A binder to this site on a single-stranded DNA-binding protein from Bacillota had to satisfy several kinds of chemistry at once. Hydroxyl and backbone groups, which need hydrogen-bond partners when buried, lay among charged arginines and nonpolar side chains on a surface of strands and loops.

Target sequence: MNVVVETGRLVADPELRHTTSDIAVTGIRIAVNRPWRKDQEQKADFLDVTAWRGTAEFICRNFSKGDMIEVHGALRVADDYTDHDGNKRYGRPYILANDVGFCGSKSNAKKDTTSSSPKSVSGDTGDFQALPDDDDLPF

Starting nanobody (VHH): QVQLQESGGGLVQAGGSLRLSCAASGSTYGIIEMGWYRQAPGKQRELVAVIVPGETIYADSVKGRFTISRDNAKNTVYLQMDSLRPEDTAVYYCNADKFDEGLETYWGQGTQVTVSS

In silico complex, binder last:
């Protein structure tokens, strides 16, 4: 079983890219806060997330820098490689997103809202999947 | 930088077969799409066959005749071309898309395939 769920803020606006064969892909980096400590600055872990096809389009359409995002996916490690200097490098870990959702604070700039309760979609549905979709694996 | 090395092109009679190969080397981390495009004189480059996450895509004109396969351990793709026709005559280009925070597209120099009638 390979399941990752993380909630964090986008560190930059997502950018939608299309491969040469026109497959949508995006990469985002999210800042995930560590537990608060009263005597120290808030620390965060920075996690890389790759999304494909419909998930990539959804992220780019609905999220911007600073937005909270909940990511449901799988932990993957890219292939090892040798860099230009001849040093062996382990492939970096990343999250392959299977699904994403809104969480926490939302931007009201795109929507006409009237002082209603914020929508929350994080952690409250039964649609979370434990298995990654193998069909979305990169080479 | 990714370097793509193509091989297997040449001259063949109609009805014949060729097998192209393309090996990727250099900084191959993050290659997410590999495959083949072709360009006949005076025409635009067109998709022939590519391997992408979760599927294989073929141009309609080559379905049933061409088969793409990949050896992930070698970062190499192969194009088996059977039942070749004169209209398959073109320069065949290997393509690789690399995604590591951004999308980078690489092309080989091309290999000529000529199908004589």
């Amino acid at each position: 079983m390979n399941v990752v769920v993380e909630t964090g803020r986008l560190v930059a606006d997502p950018e939608l890219r299309h491969t040469t064969s026109d497959i949508a892909v995006t990469g985002i980096r999210i800042a995930v806060n560590r537990p608060w400590r009263k005597d120290q600055e808030q620390k965060a872990d920075f996690l890389d997330v790759t999304a494909w096809r419909g998930t990539a389009e959804f992220i780019c359409r609905n999220f911007s820098k600073g937005d909270m995002i909940e990511v449901h996916g799988a932990l993957r490690v890219a292939d090892d490689y040798t860099d230009h200097d001849g040093n062996k490098r382990y492939g970096r870990p990343y999250i392959l997103a299977n699904d994403v959702g809104f969480c926490g604070s939302k931007s009201n700039a795109k929507k006409d809202t009237t002082s209603s309760s914020p929508k929350s979609v994080s952690g409250d549905t039964g649609d979370f999947q434990a298995l990654p979709d193998d069909d979305d694996l990169p080479f | 930088q990714v370097q793509l090395q193509e091989s297997g092109g040449g001259l063949v009679q109609a009805g014949g077969s060729l097998r192209l190969s393309c090996a990727a080397s250099g900084s191959t981390y993050g290659i997410i799409e590999m495959g083949w495009y072709r360009q006949a004189p005076g025409k635009q480059r067109e998709l022939v066959a590519v391997i992408v996450p979760g599927e294989t895509i073929y141009a309609d004109s080559v379905k049933g005749r061409f088969t793409i396969s990949r050896d992930n351990a070698k970062n190499t793709v192969y194009l088996q071309m059977d039942s070749l026709r004169p209209e398959d005559t073109a320069v065949y280009y290997c393509n690789a898309d690399k995604f590591d925070e951004g999308l980078e597209t690489y092309w080989g120099q091309g290999t000529q395939v000529t199908v004589s009638s």

Residues were numbered sequentially along each chain, not by an antibody scheme. All structures and outcomes were computed, and none came from an assay.

## Mutant 1: position 52

The binder received aspartate in place of Val52, a CDR2 residue that rested against target Ile23. Predicted affinity fell sharply. No reliable pose emerged, so contacts could not explain the loss, although a charge would plausibly be costly beside a nonpolar side chain. The starting design remained the running best.

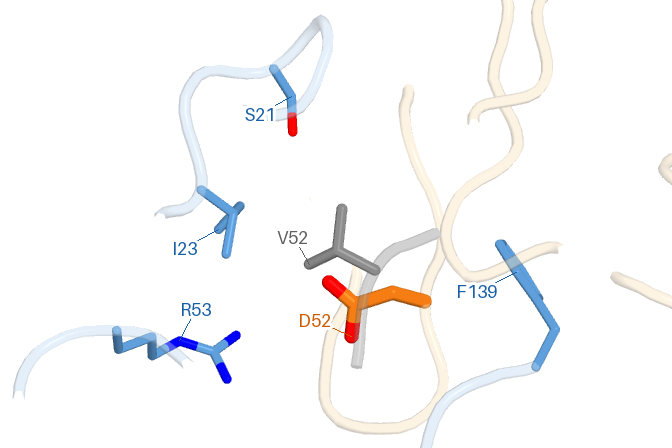
Aspartate (orange) in place of Val52 (gray), overlaid on the earlier pose, with target Ile23 and Arg53 in blue. These views use one predicted model apiece and draw its polar contacts as dashes; the text goes by what most predictions agree on, which may be fewer bonds.

## Mutant 2: positions 29 and 100

This mutant had phenylalanine in place of Tyr29, which met target Tyr81 from CDR1, and tyrosine in place of Asp100, which grazed target Arg92 from CDR3. It ranked about level with the running best and was not kept. Phe29 lay against target Ala78, Asp79 and Tyr94, while Tyr100 touched target Ala78 and hydrogen-bonded to the Arg92 backbone. The exchanged contacts were apparently of similar worth.

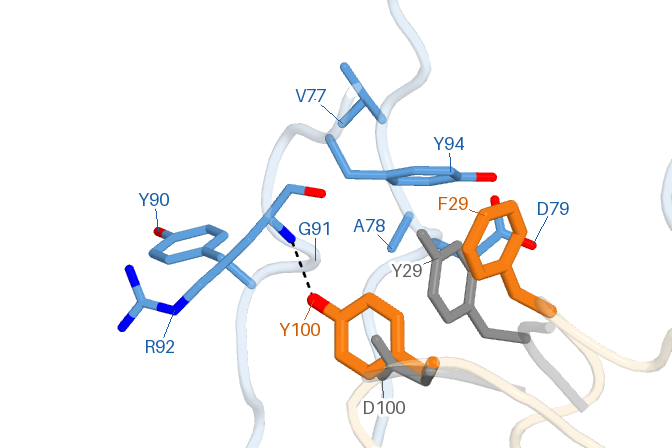
Phenylalanine in place of Tyr29 and tyrosine in place of Asp100, with target Ala78, Asp79, Arg92 and Tyr94.

## Mutant 3: positions 32 and 33

CDR1 took methionine in place of Ile32, which touched target Trp52, and leucine in place of Glu33, which hydrogen-bonded to target Thr19 and Ser21. The calculation strongly disfavored the pair, and the binder could not be placed with confidence. Leucine's inability to make those bonds was a possible cause, but the two mutations were not separated.

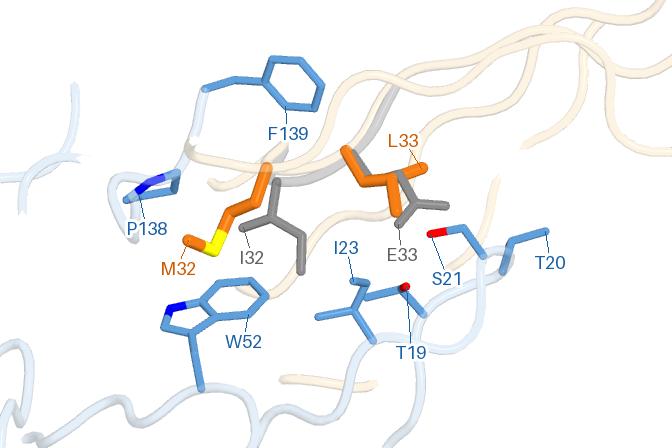
Methionine in place of Ile32 and leucine in place of Glu33, overlaid on the earlier pose, with target Thr19, Ser21 and Trp52.

## Mutant 4: positions 52 and 54

Serine in place of Val52, the neighbor of target Ile23, came with glutamate in place of Gly54, a CDR2 residue without a stable contact. Predicted affinity was lower. Both new residues met target Trp52 in a shifted pose, and hydrogen bonds from binder Tyr37 to target Thr20 and from binder Pro53 to target Arg53 disappeared. New packing elsewhere seemingly did not repay these losses.

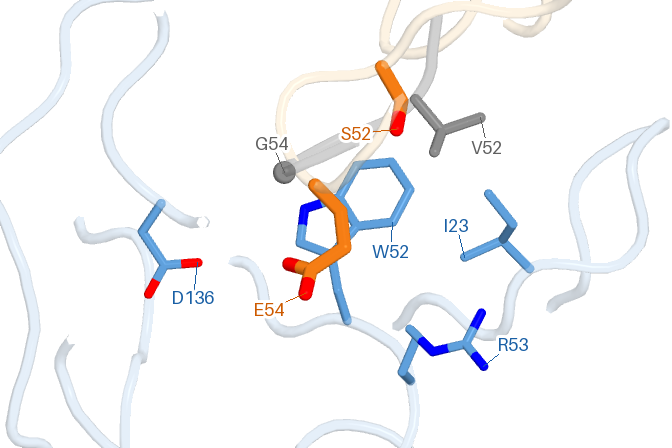
Serine in place of Val52 and glutamate in place of Gly54, with target Ile23, Trp52 and Arg53.

## Mutant 5: positions 53 and 104

CDR2 received aspartate in place of Pro53, which touched target Trp52 and Pro138 and made a backbone hydrogen bond to target Arg53. CDR3 received tyrosine in place of Glu104, which had no lasting contact. Predicted affinity rose, and this mutant became the running best.

In a shifted pose, Asp53 packed against and hydrogen-bonded to target Trp52 and formed a salt bridge with target Arg53. A carboxylate suits both an indole NH and a positive charge, so Asp53 was the likelier contributor, although it was not tested apart from Tyr104, which found no partner.

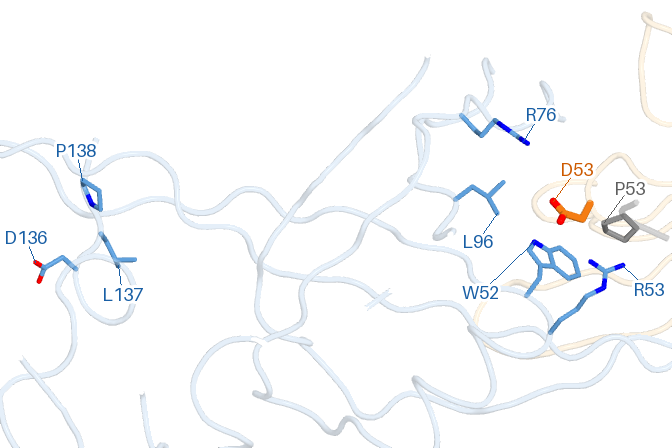
Aspartate in place of Pro53, with target Trp52, Arg53 and Pro138.

## Mutant 6: positions 34, 100 and 101

Arginine in place of Met34 in CDR1 accompanied tyrosine in place of Asp100 and arginine in place of Glu101 in CDR3. None of the old residues held a stable target contact in the running best. The calculation favored the combination, and all three were carried forward. Only Tyr100 engaged the target, at Leu137. The added positive charge may also have suited the target's acidic tail, but no single mutation could be credited.

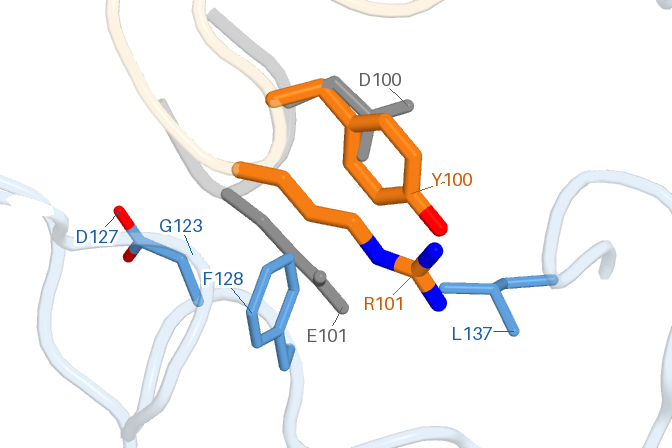
Tyrosine in place of Asp100 and arginine in place of Glu101, with target Asp127, Phe128 and Leu137.

## Mutant 7: position 29

Phenylalanine in place of Tyr29, which now touched target Tyr81 and Arg92, was tried alone. Predicted affinity was essentially unchanged, and tyrosine stayed. Phe29 kept both partners and added target Asp136, Leu137 and Pro138, suggesting that neither the hydroxyl nor the extra contacts made much net difference.

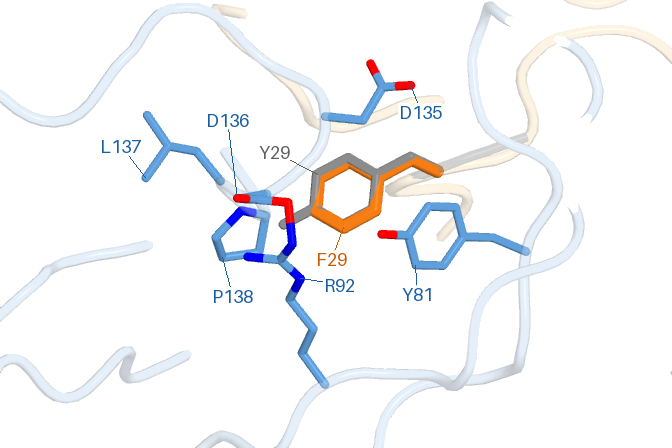
Phenylalanine in place of Tyr29, with target Tyr81, Arg92 and Pro138.

## Mutant 8: positions 27, 29 and 57

The mutations were threonine in place of Ser27, glycine in place of Tyr29 and leucine in place of Ile57. In CDR1, Ser27 had touched target His84, and Tyr29 target Tyr81 and Arg92; in CDR2, Ile57 had brushed target Ile23 and Arg53. The mutant ranked worse. Thr27 kept its contact, Leu57 had no stable one, and Gly29 only skimmed target Tyr81 and Thr82. Since phenylalanine had been tolerated, losing the ring was a likely cause.

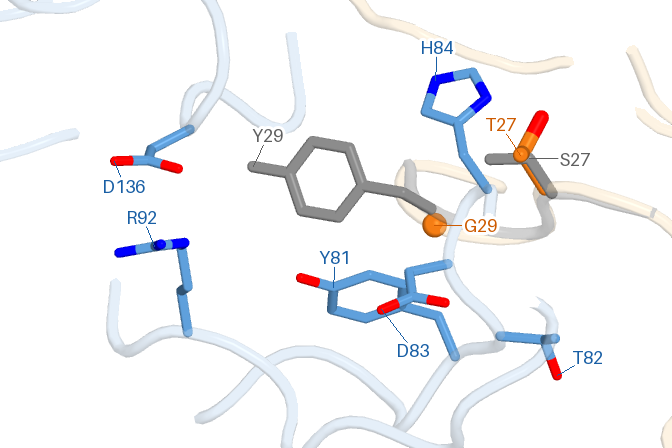
Threonine in place of Ser27 and glycine in place of Tyr29, with target Tyr81, His84 and Arg92.

## Mutant 9: position 98

CDR3 took arginine in place of Lys98, which had no persistent target contact. Predicted affinity was higher, making this the running best. Arg98 lay against target Phe139, perhaps because a flat, cationic guanidinium group pairs well with an aromatic ring. Binder Ser27 also gained a hydrogen bond to the target Thr82 backbone, though some packing elsewhere was lost.

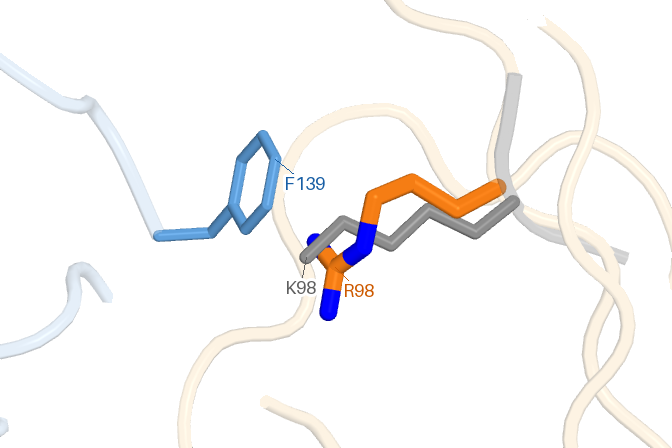
Arginine in place of Lys98, with target Phe139.

## Mutant 10: positions 57, 99 and 102

This mutant combined glutamate in place of Ile57, threonine in place of Phe99 and glutamate in place of Gly102. Ile57 had touched target Ile23, while in CDR3 Phe99 had covered target Val25, Thr26 and Gly27, and Gly102 had grazed target Arg17. Predicted affinity fell steeply.

The pose moved, Thr99 went to target Pro138 and Phe139, and Glu102 remained peripheral. Glu57 paired with target Arg53, which binder Asp53 left for target Arg76. The new salt bridges probably could not offset the lost nonpolar packing.

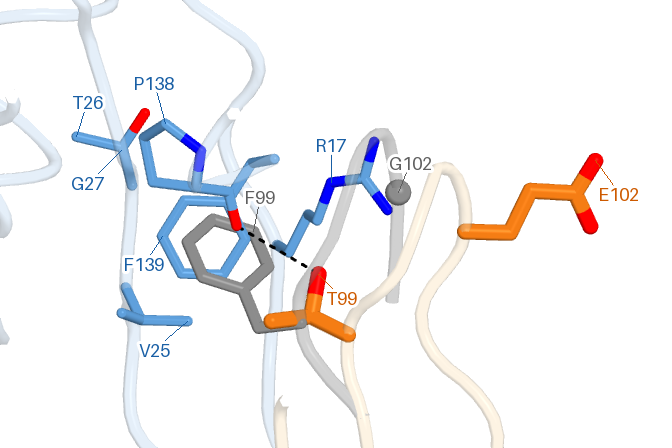
Threonine in place of Phe99 and glutamate in place of Gly102, with target Arg17, Val25, Gly27 and Phe139.

## Mutant 11: position 32

The sole mutation was tryptophan in place of Ile32, which sat against target Trp52. It was expected to hurt badly. Trp32 reached target Tyr94 as well as Trp52, but binder Asp53 lost its salt bridge and binder Glu33 its packing against target Ser21. The bulky indole may have crowded neighboring interactions.

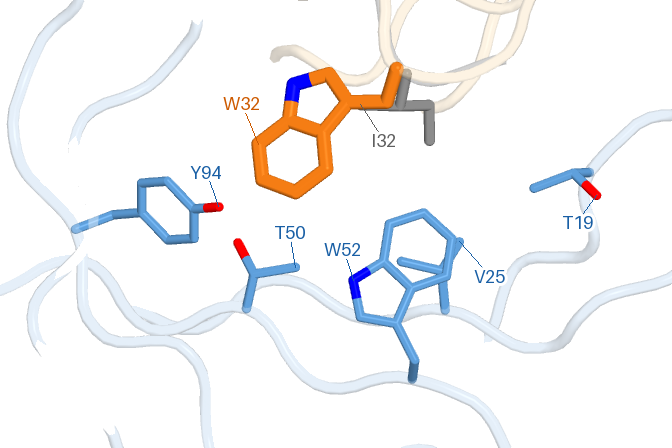
Tryptophan in place of Ile32, with target Trp52 and Tyr94.

## Mutant 12: positions 33 and 98

Methionine in place of Glu33, the hydrogen-bond partner of target Thr19 and Ser21, was paired with threonine in place of Arg98, which touched target Phe139. The mutant ranked far worse. Met33 made only glancing contact with target residues 19 to 21, and Thr98 had no stable partner. Either loss could have been responsible.

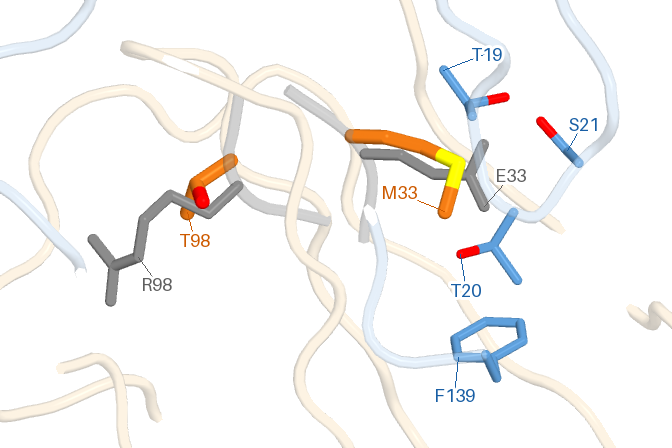
Methionine in place of Glu33 and threonine in place of Arg98, with target Thr19, Ser21 and Phe139.

## Mutant 13: positions 100 and 103

CDR3 received histidine in place of Tyr100, by now against target Pro138 and Phe139, and glutamate in place of Leu103, which lay along target Arg17, His18 and Thr19. Predicted affinity was much lower. His100 scarcely reached the tail, while Glu103 kept target Arg17 and hydrogen-bonded to the His18 backbone. Both more polar residues packed less extensively, which likely outweighed the new bond.

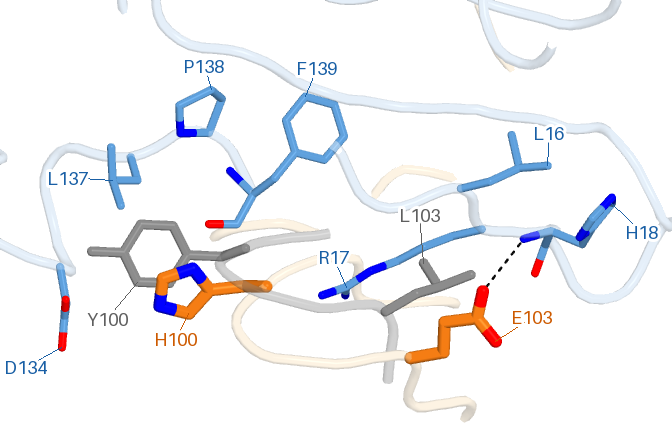
Histidine in place of Tyr100 and glutamate in place of Leu103, with target Arg17, His18, Pro138 and Phe139.

## Mutant 14: position 99

Methionine in place of Phe99 altered the side chain spanning target Val25, Thr26 and Gly27. The calculation disfavored it. Met99 retained only target Val25. Together with the earlier threonine, this suggested that a broad ring covered the strand best, since glycine leaves the backbone exposed.

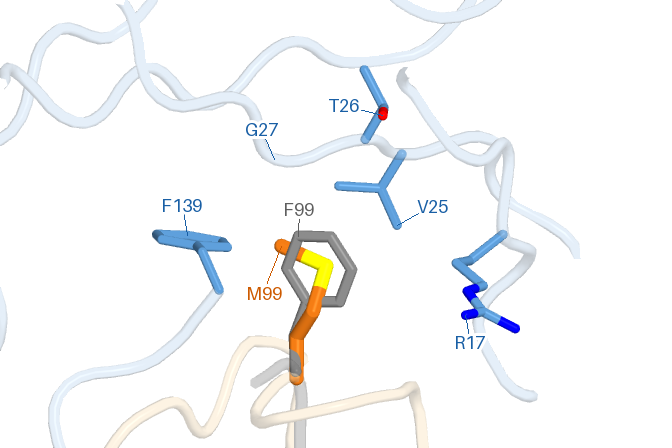
Methionine in place of Phe99, with target Val25, Thr26 and Gly27.

## Mutant 15: positions 33 and 52

The binder took asparagine in place of Glu33, which bonded to target Thr19 and Ser21, and methionine in place of Val52, now against target Trp52. A large fall in predicted affinity followed. Asn33 merely brushed target Thr19. Met52 touched target Ile23 and Trp52, but binder Asp53 exchanged target Trp52 and Arg53 for Arg76. Asparagine may have been too short, and methionine too long.

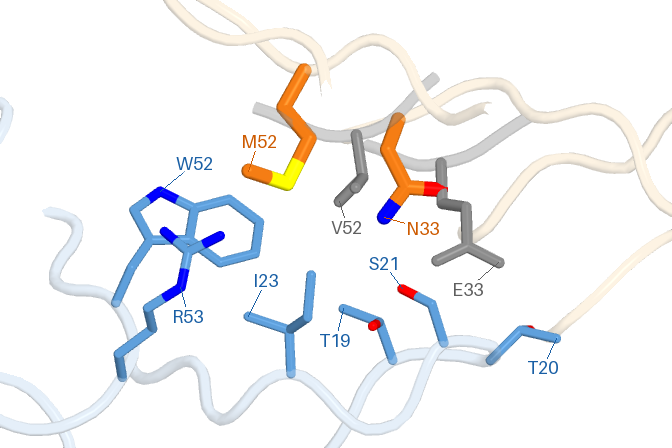
Asparagine in place of Glu33 and methionine in place of Val52, with target Thr19, Ser21, Ile23 and Trp52.

## Mutant 16: positions 27 and 53

Histidine in place of Ser27 came with tryptophan in place of Asp53. Ser27 had bonded to the target Thr82 backbone and touched Asp83, while Asp53 had engaged target Trp52 and Arg53. The pair was expected to hurt. His27 met target Asp83 and His84, and Trp53 lay against target Val25, Thr50 and Trp52 and hydrogen-bonded to Tyr94. These contacts apparently did not make up for the lost salt bridge and backbone bond.

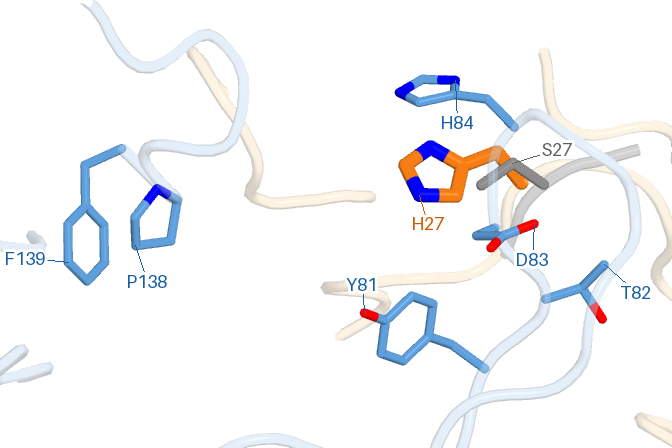
Histidine in place of Ser27, with target Thr82, Asp83 and His84.

## The final design and its lessons

Mutant 9 was the overall best, ranking far better than the start, with a confidently predicted interface. It carried the new residues Arg34, Asp53, Arg98, Tyr100, Arg101 and Tyr104.

Final sequence: QVQLQESGGGLVQAGGSLRLSCAASGSTYGIIERGWYRQAPGKQRELVAVIVDGETIYADSVKGRFTISRDNAKNTVYLQMDSLRPEDTAVYYCNADRFYRGLYTYWGQGTQVTVSS

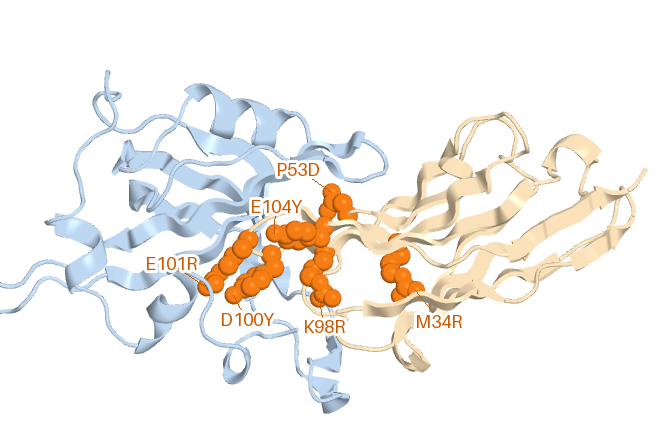
The final complex, with the target pale blue, the binder pale orange and the side chains that differ from the start as orange spheres.

The predictions favored binder carboxylates at two positions: Glu33 for target Thr19 and Ser21, and Asp53 for target Trp52 and Arg53, although neither was varied alone. They also favored compact, branched side chains, Ile32 and Val52, against target Trp52, and an aromatic ring at position 29 near target Tyr81.

In CDR3, the preferred arrangement put Phe99 over target Val25 to Gly27, nonpolar Leu103 along target Arg17 to Thr19, and Arg98 and Tyr100 against the end of the target's tail. Binder Tyr37, Asp97 and Trp107 surrounded target Thr20 but were never varied.

The calculation argued against extra bulk beside target Trp52, polar replacements for well-packed nonpolar residues, and new contacts gained at the expense of the salt bridge from binder Asp53 to target Arg53.